# A nanobody against a MerR-type helix-turn-helix protein

The target was a protein from Rhodobacterales containing a MerR-type helix-turn-helix domain, and the binder was a 123-residue nanobody.

The target sequence: MSKHPPITAERFDQTFMATEKLWGLEAIAAACGVSVQTVRRWHRQGLAPITKPDGKRFFAFRSEIINWLKGN

The starting nanobody: QVQLVESGGGLVQAGGSLRLSCAASGSISNVFFAGWYRQAPGKERELVAAILRSGGTIYADSVKGRFTISRDNAKNTVYLQMNSLKPEDTAVYYCNFVRILRTPSDTDNNNYWGKGTPVTVSS

Backbone model:
């Protein structure tokens, strides 16, 4: 087994074209395939790895929120 | 009541180093975001560095390359190594933990702040 996953064409496109740091409701919503209203609700309820580090903009790490969506 | 306690601040000469620590007084489950903020007199509080449960990090541009955030998950403690300090880094430094709740609740606290530790960098 490889000690690190091989890069595939699909993974390369998603990894190199997508930023890991998601600033703002629009970016988070697009990454998750949901509405901005859903992202706002997730944050309000405290159930998702979403925070406002500057007190203004919503923030999530793409890998963290995708992992959370998978039930991890 | 769980509280965050910062330590390691103080007075240091420009070019020097300090290591800040932040520890919880009790157990906090499901912390996904741990961060250091700073506030100089008359300024807004600003994010300095943060570390996520995955190990991913965020740094303010003004500290990138000089500050390193790290985490000891076993002790639920976060550290900020501050090297090549400048007078502009003078501020009160606060730590922040944010956790994920298991169920919706408006009575549970998911956001924890420390009282702050002052850092003064003299020229």
């Amino acid at each position: 087994m490889s000690k690190h996953p091989p890069i595939t064409a699909e993974r390369f496109d998603q990894t190199f074209m997508a930023t890991e740091k998601l600033w703002g409701l629009e970016a988070i919503a697009a990454a998750c395939g949901v509405s901005v209203q859903t992202v706002r609700r997730w944050h309000r309820q405290g159930l998702a790895p979403i925070t406002k580090p500057d007190g203004k903009r919503f923030f999530a790490f793409r890998s963290e929120i995708i992992n959370w969506l998978k039930g991890n | 009541q769980v509280q965050l306690v910062e330590s390691g601040g103080g007075l240091v000469q420009a070019g020097g180093s300090l290591r800040l620590s932040c520890a919880a007084s009790g157990s906090i489950s499901n912390v996904f975001f741990a961060g250091w903020y700073r506030q100089a007199p008359g300024k807004e509080r600003e994010l300095v560095a943060a570390i996520l449960r995955s190990g991913g990090t965020i740094y303010a541009d003004s500290v990138k390359g000089r500050f390193t955030i790290s985490r000891d998950n076993a002790k639920n403690t976060v550290y900020l190594q501050m090297n090549s300090l400048k007078p502009e880094d003078t501020a009160v430094y606060y730590c922040n933990f944010v956790r994920i709740l298991r169920t919706p609740s408006d009575t549970d606290n998911n956001n924890y702040w420390g009282k702050g530790t002052p850092v003064t960098v003299s020229s």

The site took in the target's loop from Gly46 to Pro53, a strand carrying Phe59 and Phe61, and a helix carrying Glu64. Numbering runs sequentially along each chain and follows no antibody scheme. Every structure and binding effect described here came from prediction, and none was measured. Each trial mutated the best design so far, which we will call the incumbent.

## CDR1 and CDR2 on the loop and strand

Trial 1 made G56F, in the binder's CDR2, and predicted affinity fell. Gly56 had only grazed the target's Phe61, and with phenylalanine there the nanobody could not be placed confidently. Two aromatic rings can pack well together, but perhaps there was no room for a second one.

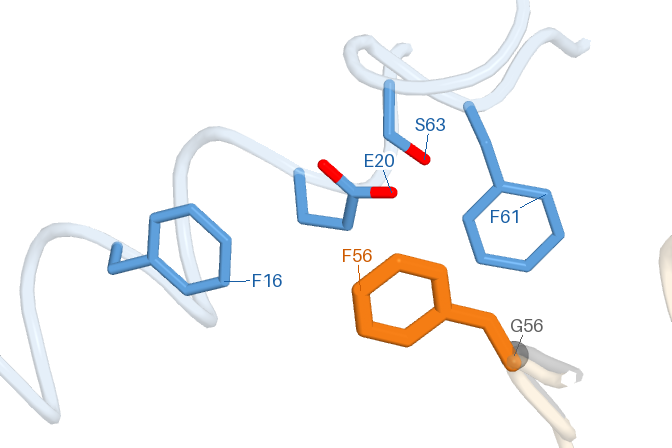
G56F near target Glu20, Phe61 and Ser63, with the old side chain in gray, the new one in orange and target residues in blue. These views use one predicted model apiece and draw its polar contacts as dashes; some don't hold up in repeat predictions, and the text doesn't count them.

Trial 2 moved to CDR1 with F32L, which was expected to hurt. Phe32 had rested on the target's Pro49, Ile50 and Thr51, whereas the variant had no reliable pose. Leucine kept the hydrophobic character, so the missing ingredient may have been the broad, flat ring.

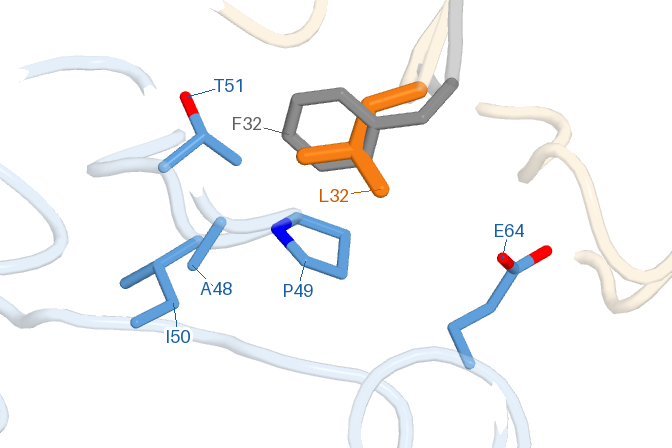
F32L, laid onto the earlier pose, with target Pro49, Ile50 and Thr51.

With I58N in trial 3, the modelled interface deteriorated. Ile58 of CDR2 had packed against the target's Phe59, and the variant's placement was uncertain. A polar amide was probably a poor substitute for hydrocarbon against that ring.

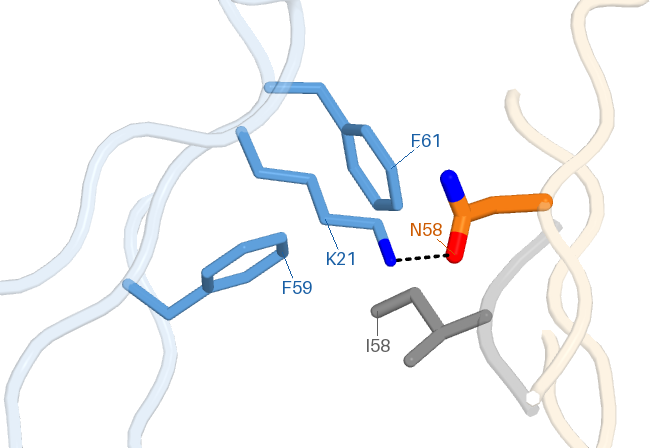
I58N beside target Lys21, Phe59 and Phe61.

Trial 4, F32Y, was inferior by the score. The ring that had covered target residues 49 to 51 was still present, yet no dependable complex emerged. Taken with leucine, this suggested a fit sensitive to both shape and polarity, where even an added hydroxyl was costly.

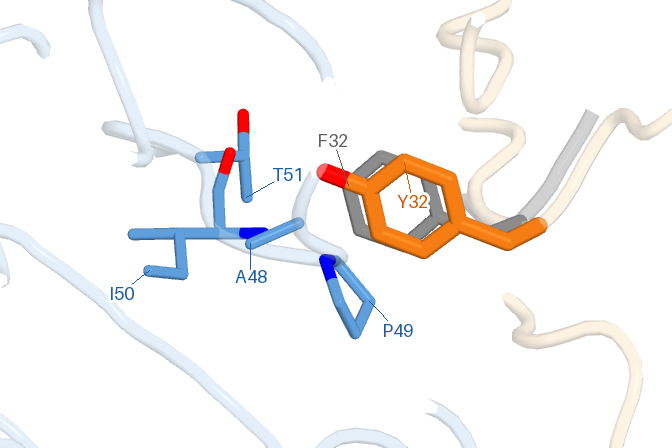
F32Y beside target Pro49, Ile50 and Thr51.

## CDR3 around Leu47

Trial 5 made I100V, which was predicted to be harmless. Like isoleucine, valine packed on the target's Leu47, Ala48 and Pro49, so one carbon fewer apparently still covered the patch. Elsewhere, binder Ser54 lost a hydrogen bond to target Glu64. With no gain, the incumbent stayed.

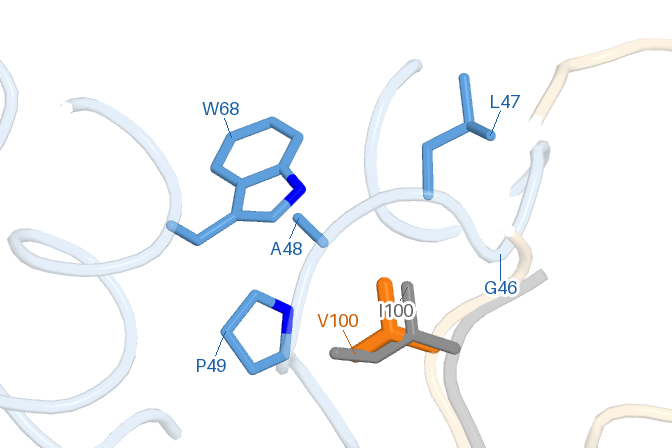
I100V against target Leu47, Ala48 and Pro49.

In trial 6, T103M left predicted affinity about where it was. Thr103 had brushed the target's Leu47, and methionine brushed both Leu47 and Gln45. Neither packed closely, which would explain the indifference, and the mutation was not kept.

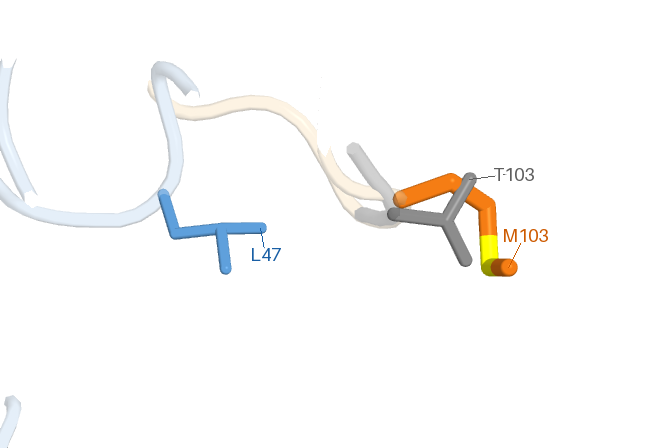
T103M near target Leu47.

Trial 7 combined S54A in CDR2 with L101F and R102L in CDR3, and the set was predicted to be harmful. Ser54 had hydrogen-bonded to the target's Glu64, Leu101 had packed on Gly46 and made a backbone-to-backbone hydrogen bond with it, and Arg102 had scarcely reached Leu47. The variant gave no trustworthy pose. The lost hydroxyl or the added ring might have mattered, but the three effects could not be separated.

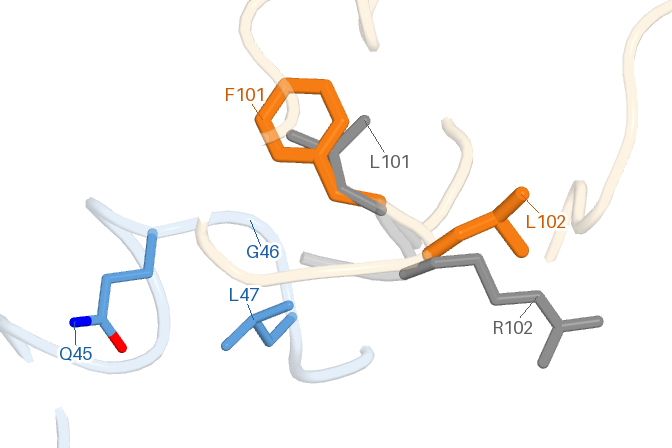
L101F and R102L near target Gln45, Gly46 and Leu47.

## Glu64 and the neighbouring loop

Trial 8 brought S54R, G56L and R102K together, and predicted affinity dropped. Of the original residues, only Ser54 had engaged the target closely, at Glu64; Gly56 and Arg102 had made glancing contact with Phe61 and Leu47. Arginine could in principle pair with a glutamate, but the complex could not be modelled with confidence. Crowding in CDR2 was plausible, though no single mutation could be blamed.

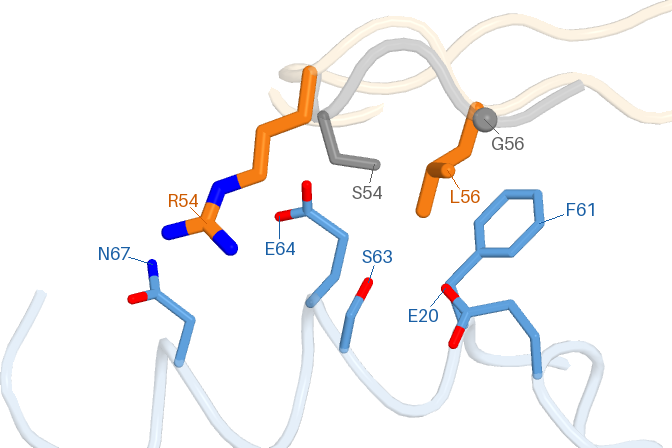
S54R and G56L near target Glu20, Phe61, Ser63 and Glu64.

The modelled interface deteriorated with trial 9, F33E. This CDR1 phenylalanine had packed on the target's Thr51 and Pro53, and the glutamate variant found no convincing position. Proline makes a good partner for an aromatic face, while a carboxylate would probably pay to shed its water there.

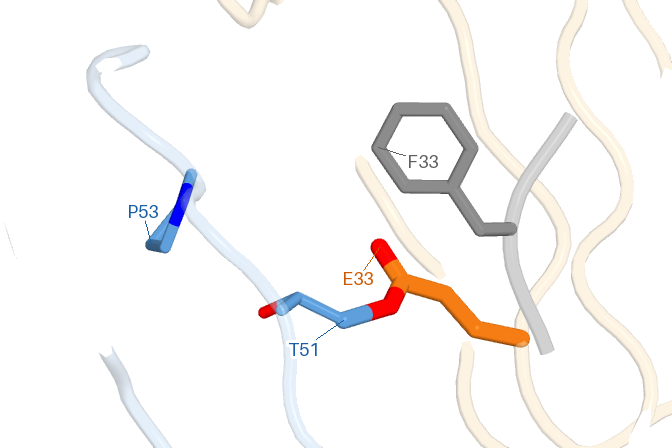
F33E beside target Thr51 and Pro53.

Trial 10 made S54D on its own, and it was expected to hurt. Serine had hydrogen-bonded to the target's Glu64 through both side chain and backbone; with aspartate, the pose was unreliable. Repulsion between neighbouring carboxylates was a likely contributor.

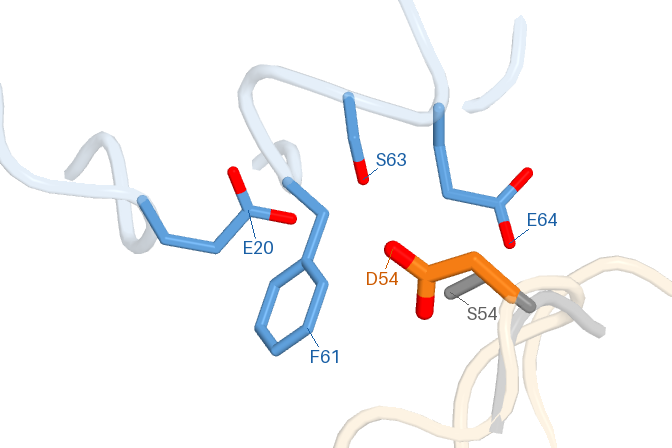
S54D, laid onto the earlier pose, with target Glu20, Ser63 and Glu64.

Trial 11 tried F32Q, and predicted affinity fell. Glutamine offered a flexible, polar chain where a ring had lain across the target's Pro49, Ile50 and Thr51, and no secure placement resulted. Leucine, tyrosine and glutamine had now all scored below phenylalanine, suggesting a need for its particular nonpolar shape.

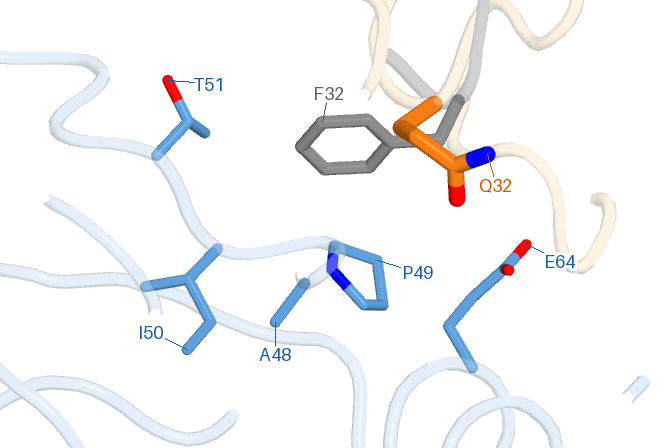
F32Q, laid onto the earlier pose, with target Pro49, Ile50 and Thr51.

Trial 12 made L52S in CDR2, and predicted affinity rose sharply. Serine packed on the target's Phe61 and Glu64, just as leucine had, so the interesting changes lay around it. Binder Phe32 now reached Glu64, and Phe33 reached Phe59 and Phe61, while Ser54 gave up its hydrogen bonds and packing with Glu64. One reading is that leucine had propped the surfaces apart, and a smaller residue let the CDR1 rings settle in. This design became the incumbent.

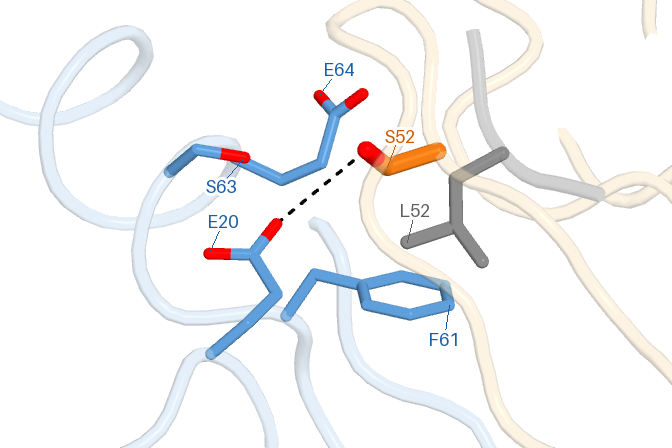
L52S beside target Phe61 and Glu64.

## The CDR3 and CDR2 flanks

Trial 13, L101R, was about level with the incumbent by the score. Arginine preserved leucine's packing and backbone hydrogen bond with the target's Gly46, and it added a hydrogen bond to the backbone of Gln45. Binder Ile100 also picked up contact with Ala48. The contacts did not explain why these additions brought no benefit, and the mutation was set aside.

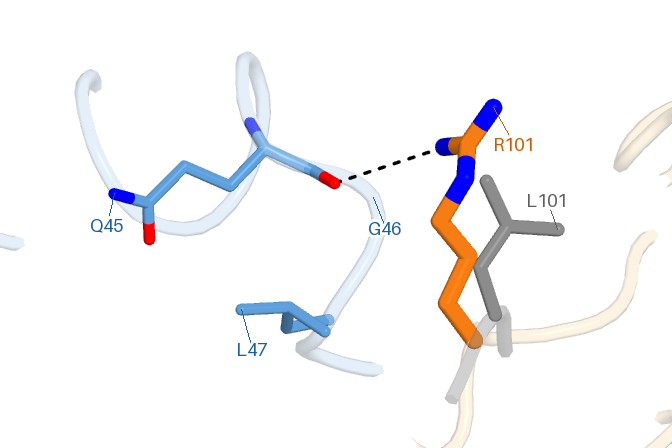
L101R with target Gln45, Gly46 and Leu47, the old binder laid onto the new pose.

Trial 14 made S52K, which was predicted to be very harmful. Serine had fitted against the target's Phe61 and Glu64, but the lysine variant could not be positioned reliably. The nearby acid might have seemed to invite a positive charge. However, both leucine and lysine fared much worse than serine, so space probably counted for more.

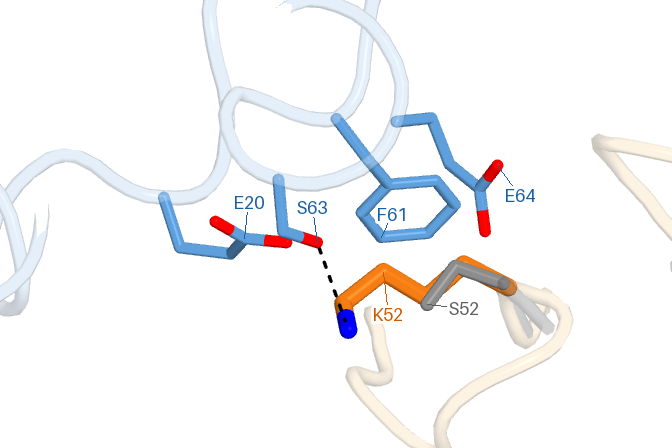
S52K beside target Phe61 and Glu64.

With G56S in trial 15, the modelled interface improved. Glycine had barely reached the target's Glu20 and Phe61, whereas serine packed on both and hydrogen-bonded to Glu20. A small hydroxyl-bearing residue seemed to suit a gap where phenylalanine, and leucine among other mutations, had fared poorly, although those trials preceded L52S. The incumbent now carried both new serines.

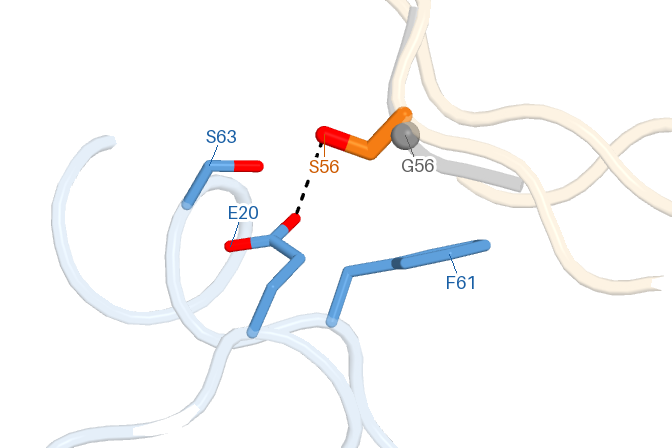
G56S beside target Glu20, Phe61 and Ser63.

Trial 16 combined I58L, L101R and P104L, and the result was superior by the score. Leu58 packed on the target's Lys21, Trp23, Phe59 and Phe61, as isoleucine did in the incumbent, and Leu104 kept proline's contacts with Gln45 and Leu47. Arg101 held on to Gly46, bonded to the Gln45 backbone and also packed on Leu47. Elsewhere, binder Ile100 gained contact with Ala48 and Trp68, and Asn110 hydrogen-bonded to the Gly46 backbone.

CDR3 may therefore have seated more closely, but no one mutation could take the credit, particularly as L101R alone had been neutral. All three were carried forward.

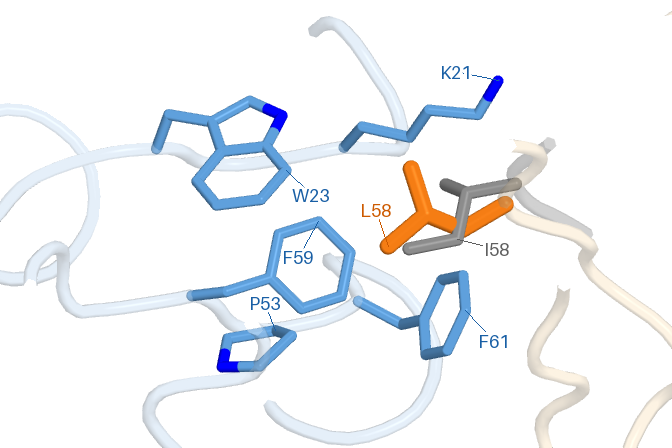
I58L against target Lys21, Trp23, Phe59 and Phe61.

Trial 17 made T57M in CDR2, which was expected neither to help nor to hurt. Threonine and methionine both merely skimmed the target's Lys21 and Phe61. The longer side chain apparently found nothing more to hold, and the incumbent stayed.

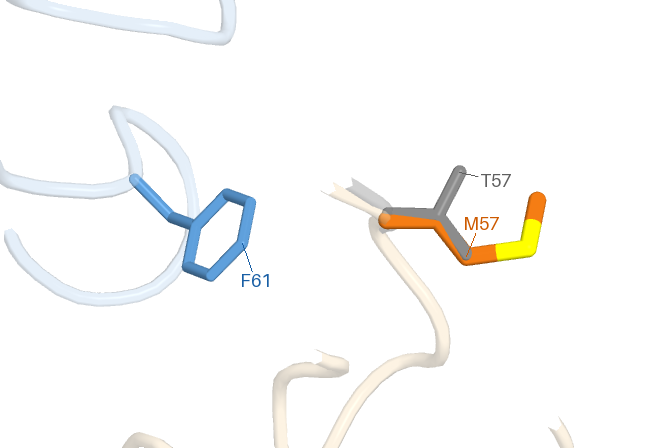
T57M near target Phe61.

## The interface as a whole

The best design came from trial 16 and carried L52S, G56S, I58L, L101R and P104L. Its predicted affinity was far above that of the start, and its interface was modelled with confidence.

The final nanobody: QVQLVESGGGLVQAGGSLRLSCAASGSISNVFFAGWYRQAPGKERELVAAISRSGSTLYADSVKGRFTISRDNAKNTVYLQMNSLKPEDTAVYYCNFVRIRRTLSDTDNNNYWGKGTPVTVSS

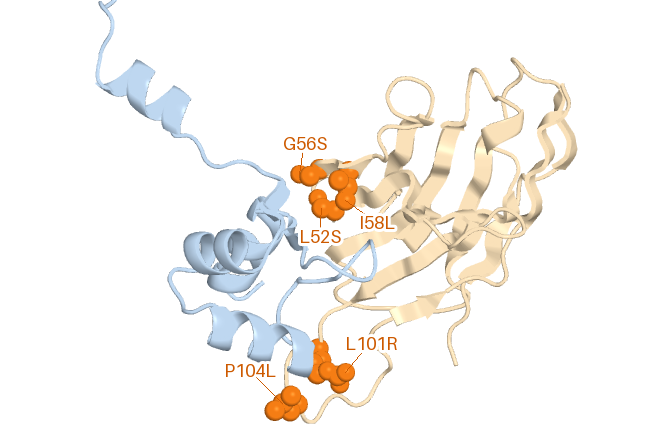
The final complex, with the target in pale blue, the binder in pale orange and side chains that differ from the start as orange spheres.

So what did this target want? The predictions favored nonpolar cover for its loop and strands. Binder Phe32 lay across Pro49 to Thr51, and Phe33 bridged Thr51 and Pro53 to Phe59 and Phe61, with framework Tyr37 also holding Pro53. Position 58 suited leucine or isoleucine against the target's aromatic strand residues.

In CDR2, the predictions favored small, polar residues at positions 52, 54 and 56. Ser52 apparently left room for close packing, Ser54 ended up hydrogen-bonded to the target's Ser63, and Ser56 to its Glu20. Binder Arg53, which was never varied, supplied the salt bridge to Glu64.

CDR3 was more forgiving in the models. Position 100 accepted isoleucine or valine against the target's Leu47 to Pro49, and position 101 kept its backbone bond to Gly46 as leucine or arginine. The best-scoring combination had Arg101 and Leu104, while methionine at the peripheral positions 57 and 103 added nothing.

The predictions argued against replacing either CDR1 phenylalanine, against bulk at binder positions 52 and 56, against a polar amide at 58, and against an acid at 54, next to the target's Glu64.